# A minibinder against the ribosomal protein bS18-alanine N-acetyltransferase

The surface this binder covers on the Bacillota ribosomal protein bS18-alanine N-acetyltransferase centers on the strands carrying His59, Val61, Glu64, Tyr66 and Asp68. Around them lie a loop with Phe22, Arg24 and Trp26, the stretch from Glu33 to Thr39, and a loop with Phe130 and Tyr131. The 77-residue binder meets it with its first two helices and its C-terminal tail.

Target sequence: MRAVPLQERHLDEAARLETLCFSRPWSRQALAEELENPTAVFMAAEDDTGELLGYAGMHVVCGEGYIDNVAVFPQARRRGVGRLLVQSLVQWIREHEGVFLTLEVRPSNEPAISLYGSLGFEEVGRRPRFYECPTEDALLMTLYLA

Starting binder: SVEEQYAYAKEELERLVEKAESGDANPRDYRQLRRLRDIVARVSKRFGLPTDESDQLIERAEKIFKARGNFTPDPLQ

Modelled complex:
Amino acid sequence: MRAVPLQERHLDEAARLETLCFSRPWSRQALAEELENPTAVFMAAEDDTGELLGYAGMHVVCGEGYIDNVAVFPQARRRGVGRLLVQSLVQWIREHEGVFLTLEVRPSNEPAISLYGSLGFEEVGRRPRFYECPTEDALLMTLYLA
Amino acid sequence: SVEEQYAYAKEELERLVEKAESGDANPRDYRQLRRLRDIVARVSKRFGLPTDESDQLIERAEKIFKARGNFTPDPLQ
Repeated sequence: MRAVPLQERHLDEAARLETLCFSRPWSRQALAEELENPTAVFMAAEDDTGELLGYAGMHVVCGEGYIDNVAVFPQARRRGVGRLLVQSLVQWIREHEGVFLTLEVRPSNEPAISLYGSLGFEEVGRRPRFYECPTEDALLMTLYLA
Repeated sequence: SVEEQYAYAKEELERLVEKAESGDANPRDYRQLRRLRDIVARVSKRFGLPTDESDQLIERAEKIFKARGNFTPDPLQ
């Protein structure tokens, strides 16, 4: 299992993963556009045969990093895929003079919060009624790098 | 360079503002729109960069959020 930059060969399966994970999935075309976005850093997790297990992405501007999504196929969950993906984003931003890396997460998503905490992310605030279906605050978690 | 990254951030902010105003934005577009608004505001102030275009884009973004709210899907599922 390894993390590599998200590439054209991943897009069909990444788009399928979007439909499994999100109520309003990004299209294949929207994902393809992110490959050309110079502020975007998207990573794919592959098994030993090159099959897509999950992907994650962030946008970085002047050392300020913002995680967009971390998505893992259901059959690949609980195998450390999410950790591998987030670690690859953290490694990237550390190597590129990162100032911080931040995200929003549902307070009810205990597995994600635990993962981010284990990587050094700290709770720094909340955004009221940020999520829908159901309505929930967003918990803001930040990894300070400088 | 900071100027190049700022220019890209402004372009992306403009794209997302237009997408949201046309009714084509999804919840993740709105999350990115909020982030870019905050980034553009912070970076322009921190580095003393031109704010003519960015202030107008920020105002348009704030108008969108006043009308829509703050909901997005989770990144981990």

Every structure and binding outcome here is computed, and none is measured. Each variant is built on and compared with the baseline, the best design so far.

## I39Y

I39Y, in binder helix 2, greatly reduces predicted binding, and the baseline stays. Ile39 packs against the target's Val61 and Tyr66, whereas the tyrosine variant has no reliable placement. The ring may simply be too large for this spot.

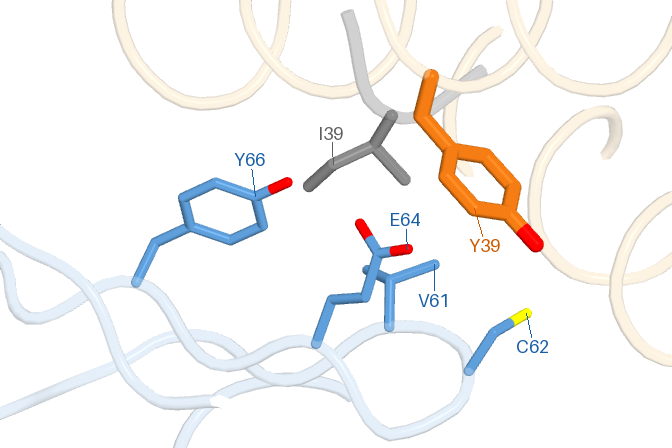
I39Y near target Val61, Cys62, Glu64 and Tyr66, with the old side chain gray, the new one orange and target residues blue. Only one of the repeated predictions is pictured each time, with dashes for its possible hydrogen bonds; the discussion ignores those that don't recur across predictions.

## N70D

With N70D in the binder's tail, predicted binding is unchanged. Asn70 only grazes target residues 128 to 130, and aspartate finds no lasting partner, although the pose shifts. Asn70 is retained.

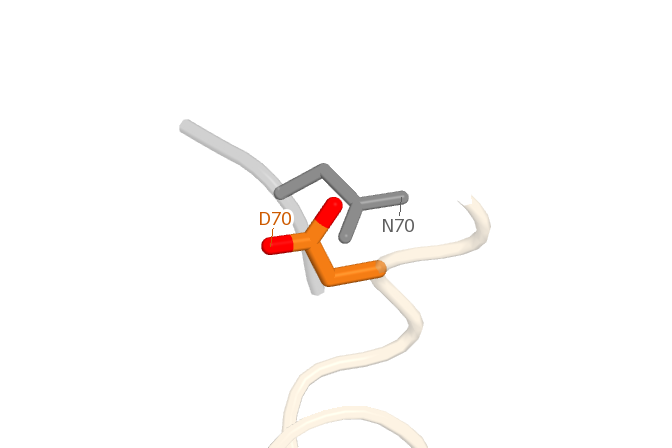
N70D, with the old binder laid onto the new pose and no target residue close enough to draw.

## R31N, F71E and T72G

Combining R31N in helix 2 with F71E and T72G in the tail leaves predicted binding about the same, and none is kept. Binder Arg31 hydrogen-bonds to the backbone of target Asp68, Phe71 rests on target Arg129, Glu132 and Thr135, and Thr72 pairs backbones with target Phe130. The replacements merely brush Phe130, so those contacts appear dispensable.

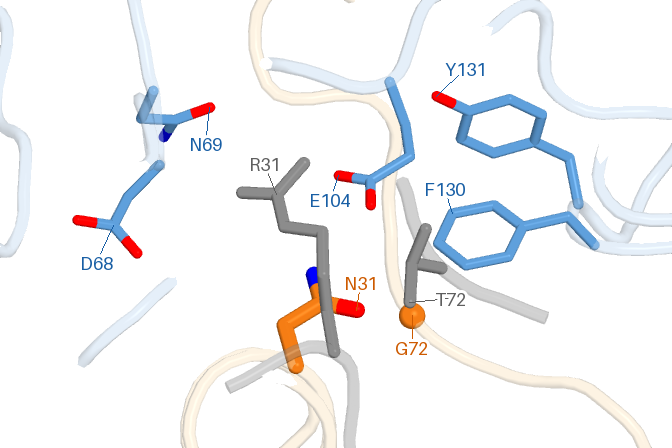
R31N and T72G among target Asp68, Asn69, Glu104, Phe130 and Tyr131.

## D74Q

D74Q, also in the tail, makes no real difference to predicted binding and is dropped. Asp74 forms a salt bridge with target Arg106 and lies against Tyr131. Neutral glutamine holds neither contact, suggesting that the charge pair contributes little.

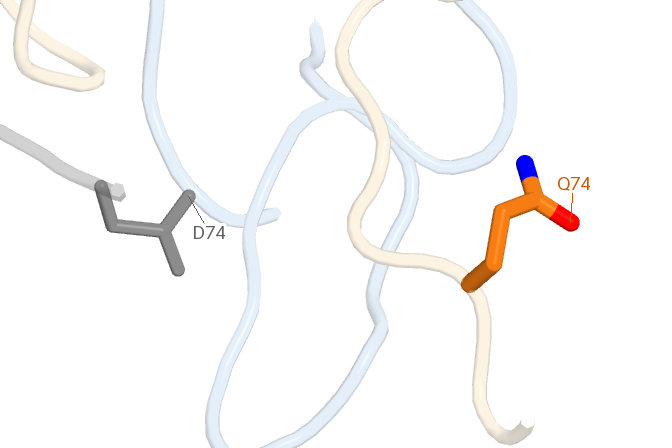
D74Q, with the old binder laid onto the new pose and no target residue within drawing range.

## Q32S

Predicted binding is unchanged by Q32S in helix 2. Gln32 leans on target His59, while the shorter serine makes no consistent contact. Glutamine stays, though it seems to add little.

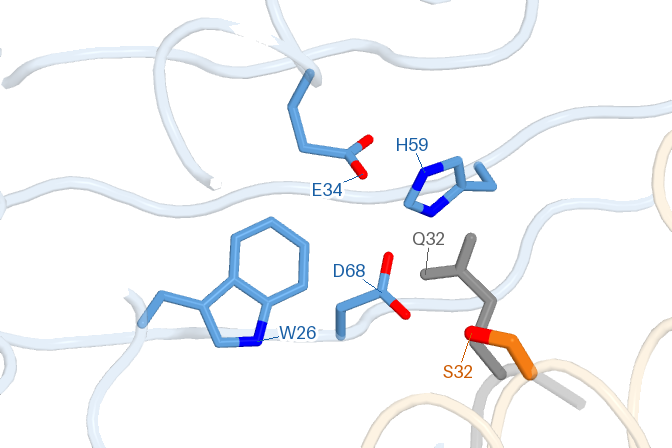
Q32S beside target Trp26, Glu34, His59 and Asp68.

## R28Y, R35K and F71V

R28Y and R35K in helix 2, with F71V in the tail, weaken predicted binding and are discarded. Binder Arg28 pairs with target Glu18 and packs on Phe22 and Trp26, Arg35 bridges to target Asp68 and Glu104, and Phe71 lies on the loop around target Glu132. The variant cannot be placed with confidence. Since Phe71 was already replaced without cost, the arginine changes are the likelier cause, but neither is isolated.

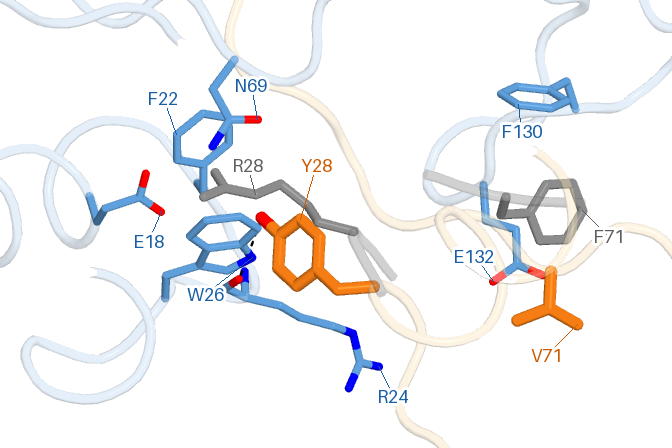
R28Y and F71V with target Glu18, Phe22, Arg24, Trp26, Asn69, Phe130 and Glu132.

## E12S and I39V

E12S in helix 1 and I39V in helix 2 improve predicted binding, giving a new baseline. Glu12 sits near the like-charged target Glu34; serine removes that pairing and hydrogen-bonds to target Thr39. Val39 keeps the packing on target Val61 and Tyr66 and adds Cys62. The pose shifts, bringing binder Glu11 and Arg15 onto target residues 36 to 38. Less repulsion and a more compact side chain could both help, and their shares cannot be separated.

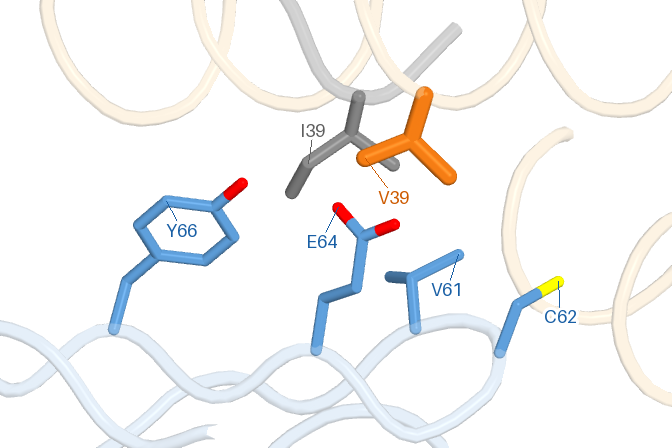
I39V against target Val61, Cys62, Glu64 and Tyr66.

## Y8D and N26T

Predicted binding is stronger with Y8D in helix 1 and N26T in the loop before helix 2, and both join the baseline. Asp8 touches target Pro38, as tyrosine did. Thr26 preserves asparagine's packing on target Arg24 and Trp26 and its hydrogen bond to Trp26, but loses the bond to the Arg24 backbone. These contacts do not explain the gain.

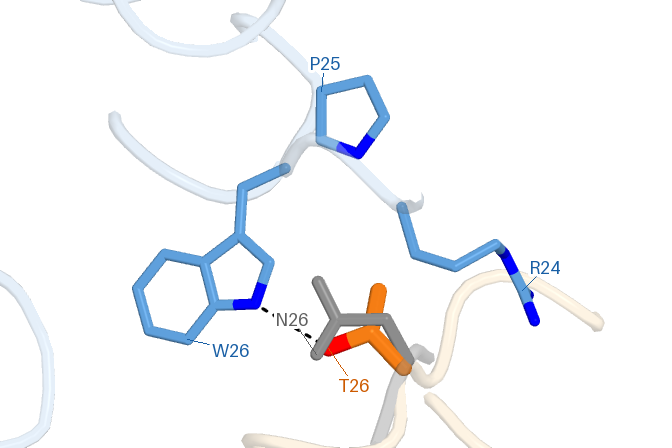
N26T next to target Arg24, Pro25 and Trp26.

## R31N

R31N on its own leaves predicted binding unchanged and is not adopted. In this baseline Arg31 forms a salt bridge with target Glu104 and packs on Phe130. Asparagine hydrogen-bonds to Glu104 instead, so a positive charge seems unnecessary here.

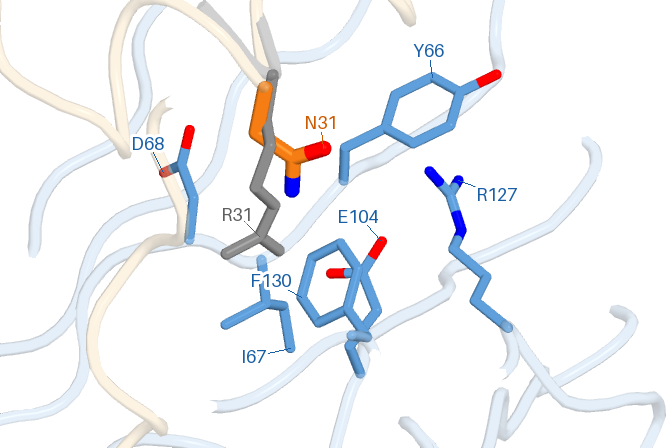
R31N among target Tyr66, Ile67, Asp68, Glu104, Arg127 and Phe130.

## Q32N

Q32N also leaves predicted binding where it was. Gln32 packs on target His59 and hydrogen-bonds to it, while asparagine bonds to target Asp68. Exchanging polar partners brings no evident advantage, and glutamine remains.

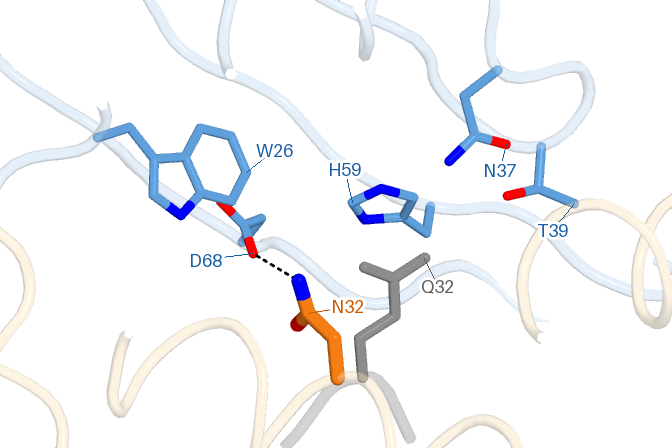
Q32N with target Trp26, Asn37, Thr39, His59 and Asp68.

## R35F, L76W and Q77N

R35F in helix 2, with L76W and Q77N at the tail's end, improves predicted binding, and all are carried forward. Arg35 by now only packs on target Tyr66, whereas Phe35 spreads across His59, Glu64, Gly65 and Tyr66. The tail loosens: Leu76 lay along target residues 67 to 70 and Gln77 paired backbones with Val70, but Trp76 just skims Phe22 and Asn77 skims Val70. A flat ring over the strands, where glycine leaves room, is the most plausible source of the gain, though it is not tested alone.

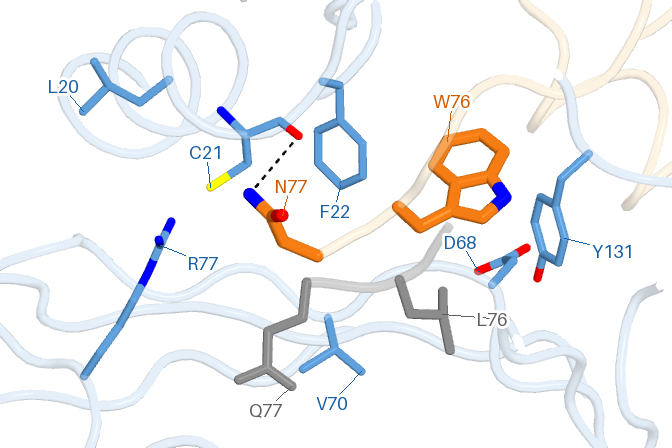
L76W and Q77N near target Leu20, Cys21, Phe22, Asp68, Val70, Arg77 and Tyr131.

## Q32I

Q32I strengthens predicted binding and enters the baseline. Isoleucine gives up glutamine's hydrogen bond to target His59 and packs against Trp26, His59 and Asp68. Nearby, binder Arg28 gains a hydrogen bond to target Tyr55. Since serine and asparagine were no better than glutamine, the inference is that this spot rewards nonpolar bulk between the target's rings.

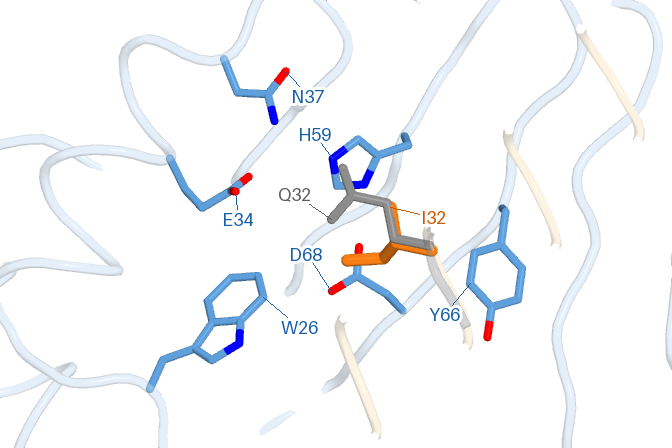
Q32I surrounded by target Trp26, Glu34, Asn37, His59, Tyr66 and Asp68.

## D29H and R31N

With D29H and R31N in helix 2, predicted binding is unchanged, and neither is kept. His29 still packs on target Trp26, shedding both aspartate's hydrogen bond to it and a like-charge approach to Glu34. Asn31 keeps the packing on target Tyr66 and Phe130 but loses arginine's bonds to Tyr66 and the Asp68 backbone. The effects may cancel, or all be small.

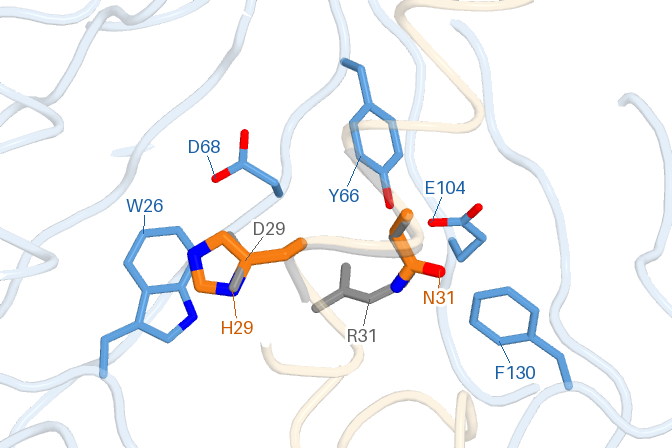
D29H and R31N beside target Trp26, Tyr66, Asp68, Glu104 and Phe130.

## Q5K, F35W and R42Q

Predicted binding is reduced by Q5K in helix 1 with F35W and R42Q in helix 2, so the baseline stands. Lys5 still touches target Cys62 but lacks glutamine's hydrogen bond to its backbone. Gln42 replaces a salt bridge to target Glu64 with a neutral hydrogen bond. Trp35 covers phenylalanine's patch and extends to target Val60 and Val61. The lost polar contacts or crowding by the larger ring could each be responsible.

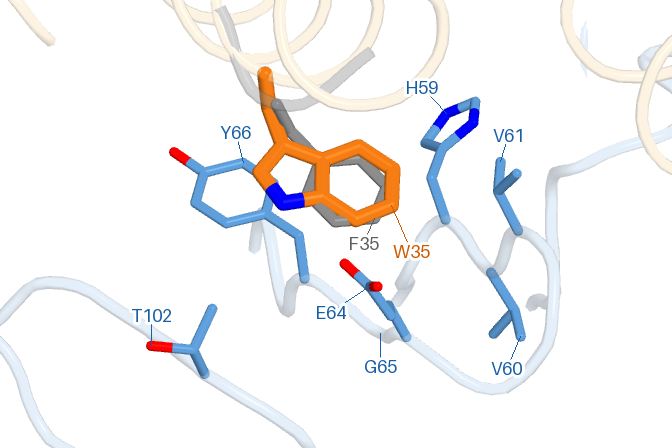
F35W over target His59, Val60, Val61, Glu64, Gly65, Tyr66 and Thr102.

## S12A, P73D and P75I

S12A in helix 1, with P73D and P75I in the tail, leaves predicted binding much the same and is set aside with them. Ala12 cannot make serine's hydrogen bonds to target Asn37 and Thr39, and neighboring helix 1 contacts lapse. Neither proline has a stable partner; Asp73 grazes target Ser23 and Tyr131, and Ile75 packs on Cys21. The serine hydroxyl looks optional, unless the tail compensates.

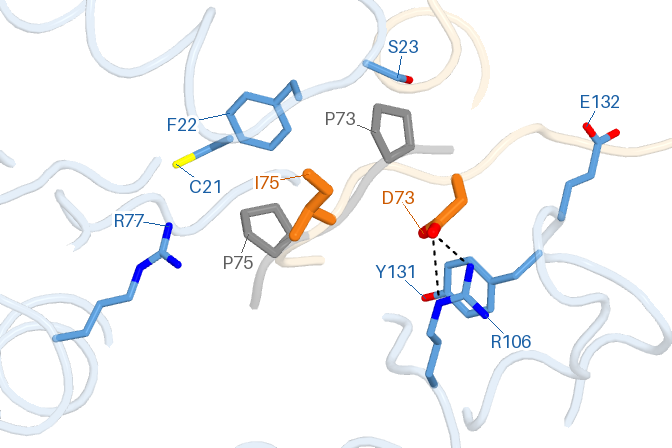
P73D and P75I near target Cys21, Phe22, Ser23, Arg77, Arg106, Tyr131 and Glu132.

## F71E

F71E alone has no appreciable effect on predicted binding. In this baseline the tail's Phe71 only brushes target Arg24, and glutamate makes no lasting contact. The pose shifts and some helix 1 contacts disappear, without apparent cost. Phenylalanine stays.

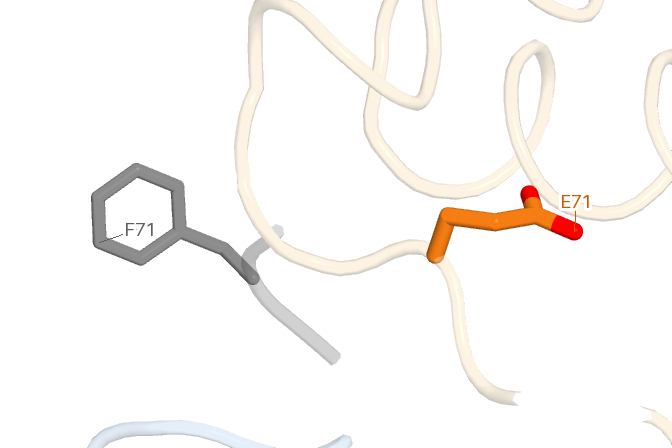
F71E, with the old binder laid onto the new pose and no target residue near enough to show.

## S12A and W76E

Pairing S12A with W76E leaves predicted binding unchanged, so neither is adopted. Ala12 again forfeits the bonds to target Asn37 and Thr39. Trp76, which now packs on target Val70, gives way to a glutamate that scarcely reaches Arg106. This suggests that neither the hydroxyl nor the tail's large ring is essential.

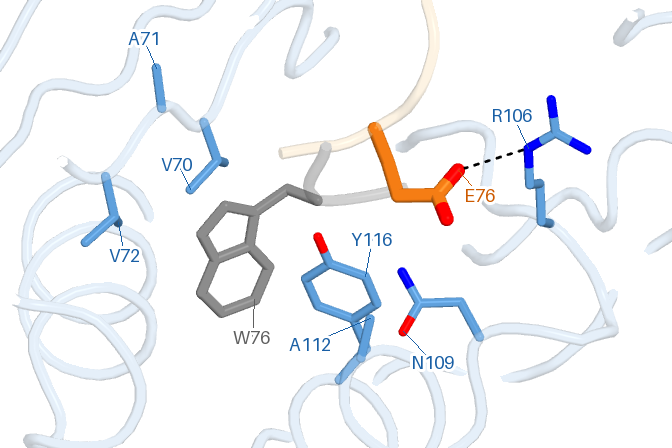
W76E with target Val70, Ala71, Val72, Arg106, Asn109, Ala112 and Tyr116.

## P73Y

Predicted binding holds level with P73Y, and proline is retained. Pro73 has no regular partner, and tyrosine only glances off target Phe130 and Glu132. Binder Asn77 loses contacts with target Glu104 and Val105, another sign that the tail's placement matters little.

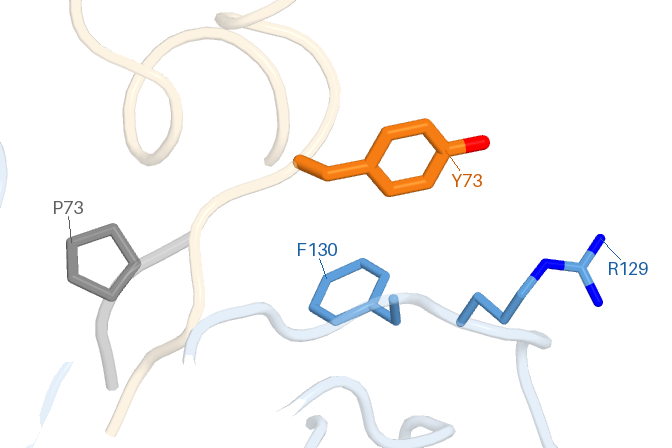
P73Y near target Arg129 and Phe130, with the old binder laid onto the new pose.

## What this target wants from a binder

The best design is the baseline established by Q32I, carrying Y8D, E12S, N26T, Q32I, R35F, I39V, L76W and Q77N. Its interface is confidently modelled, and its predicted binding is much stronger than that of the starting binder.

Final binder: SVEEQYADAKESLERLVEKAESGDATPRDYRILRFLRDVVARVSKRFGLPTDESDQLIERAEKIFKARGNFTPDPWN

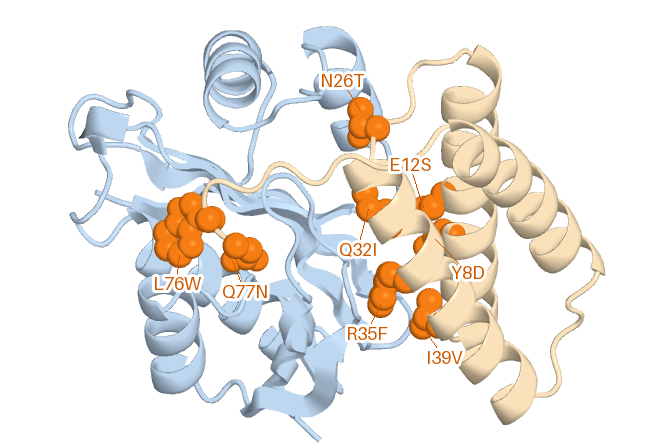
The whole final complex, with the target pale blue, the binder pale orange and side chains that differ from the start as orange spheres.

The predictions favor a nonpolar face on binder helix 2: isoleucine at 32 against target Trp26 and His59, phenylalanine at 35 over Gly65 and Tyr66, and compact valine at 39 beside Val61. Only Ile32 is established by a single change. Tyrosine at 39 is the clearest thing to avoid, and tryptophan at 35 is suspect.

Around that core, they favor keeping binder Arg28 paired with target Glu18, Arg42 with Glu64, and Gln5 with the Cys62 backbone, although each was replaced only alongside other changes. Binder position 12 appears to suit a small neutral residue over an acid near target Glu34. Asp8 and Thr26 arrived together with a gain that remains unexplained. Position 31 accepts arginine or asparagine, and the tail tolerates many replacements, so the predictions put most of the weight on how the helices fit the target.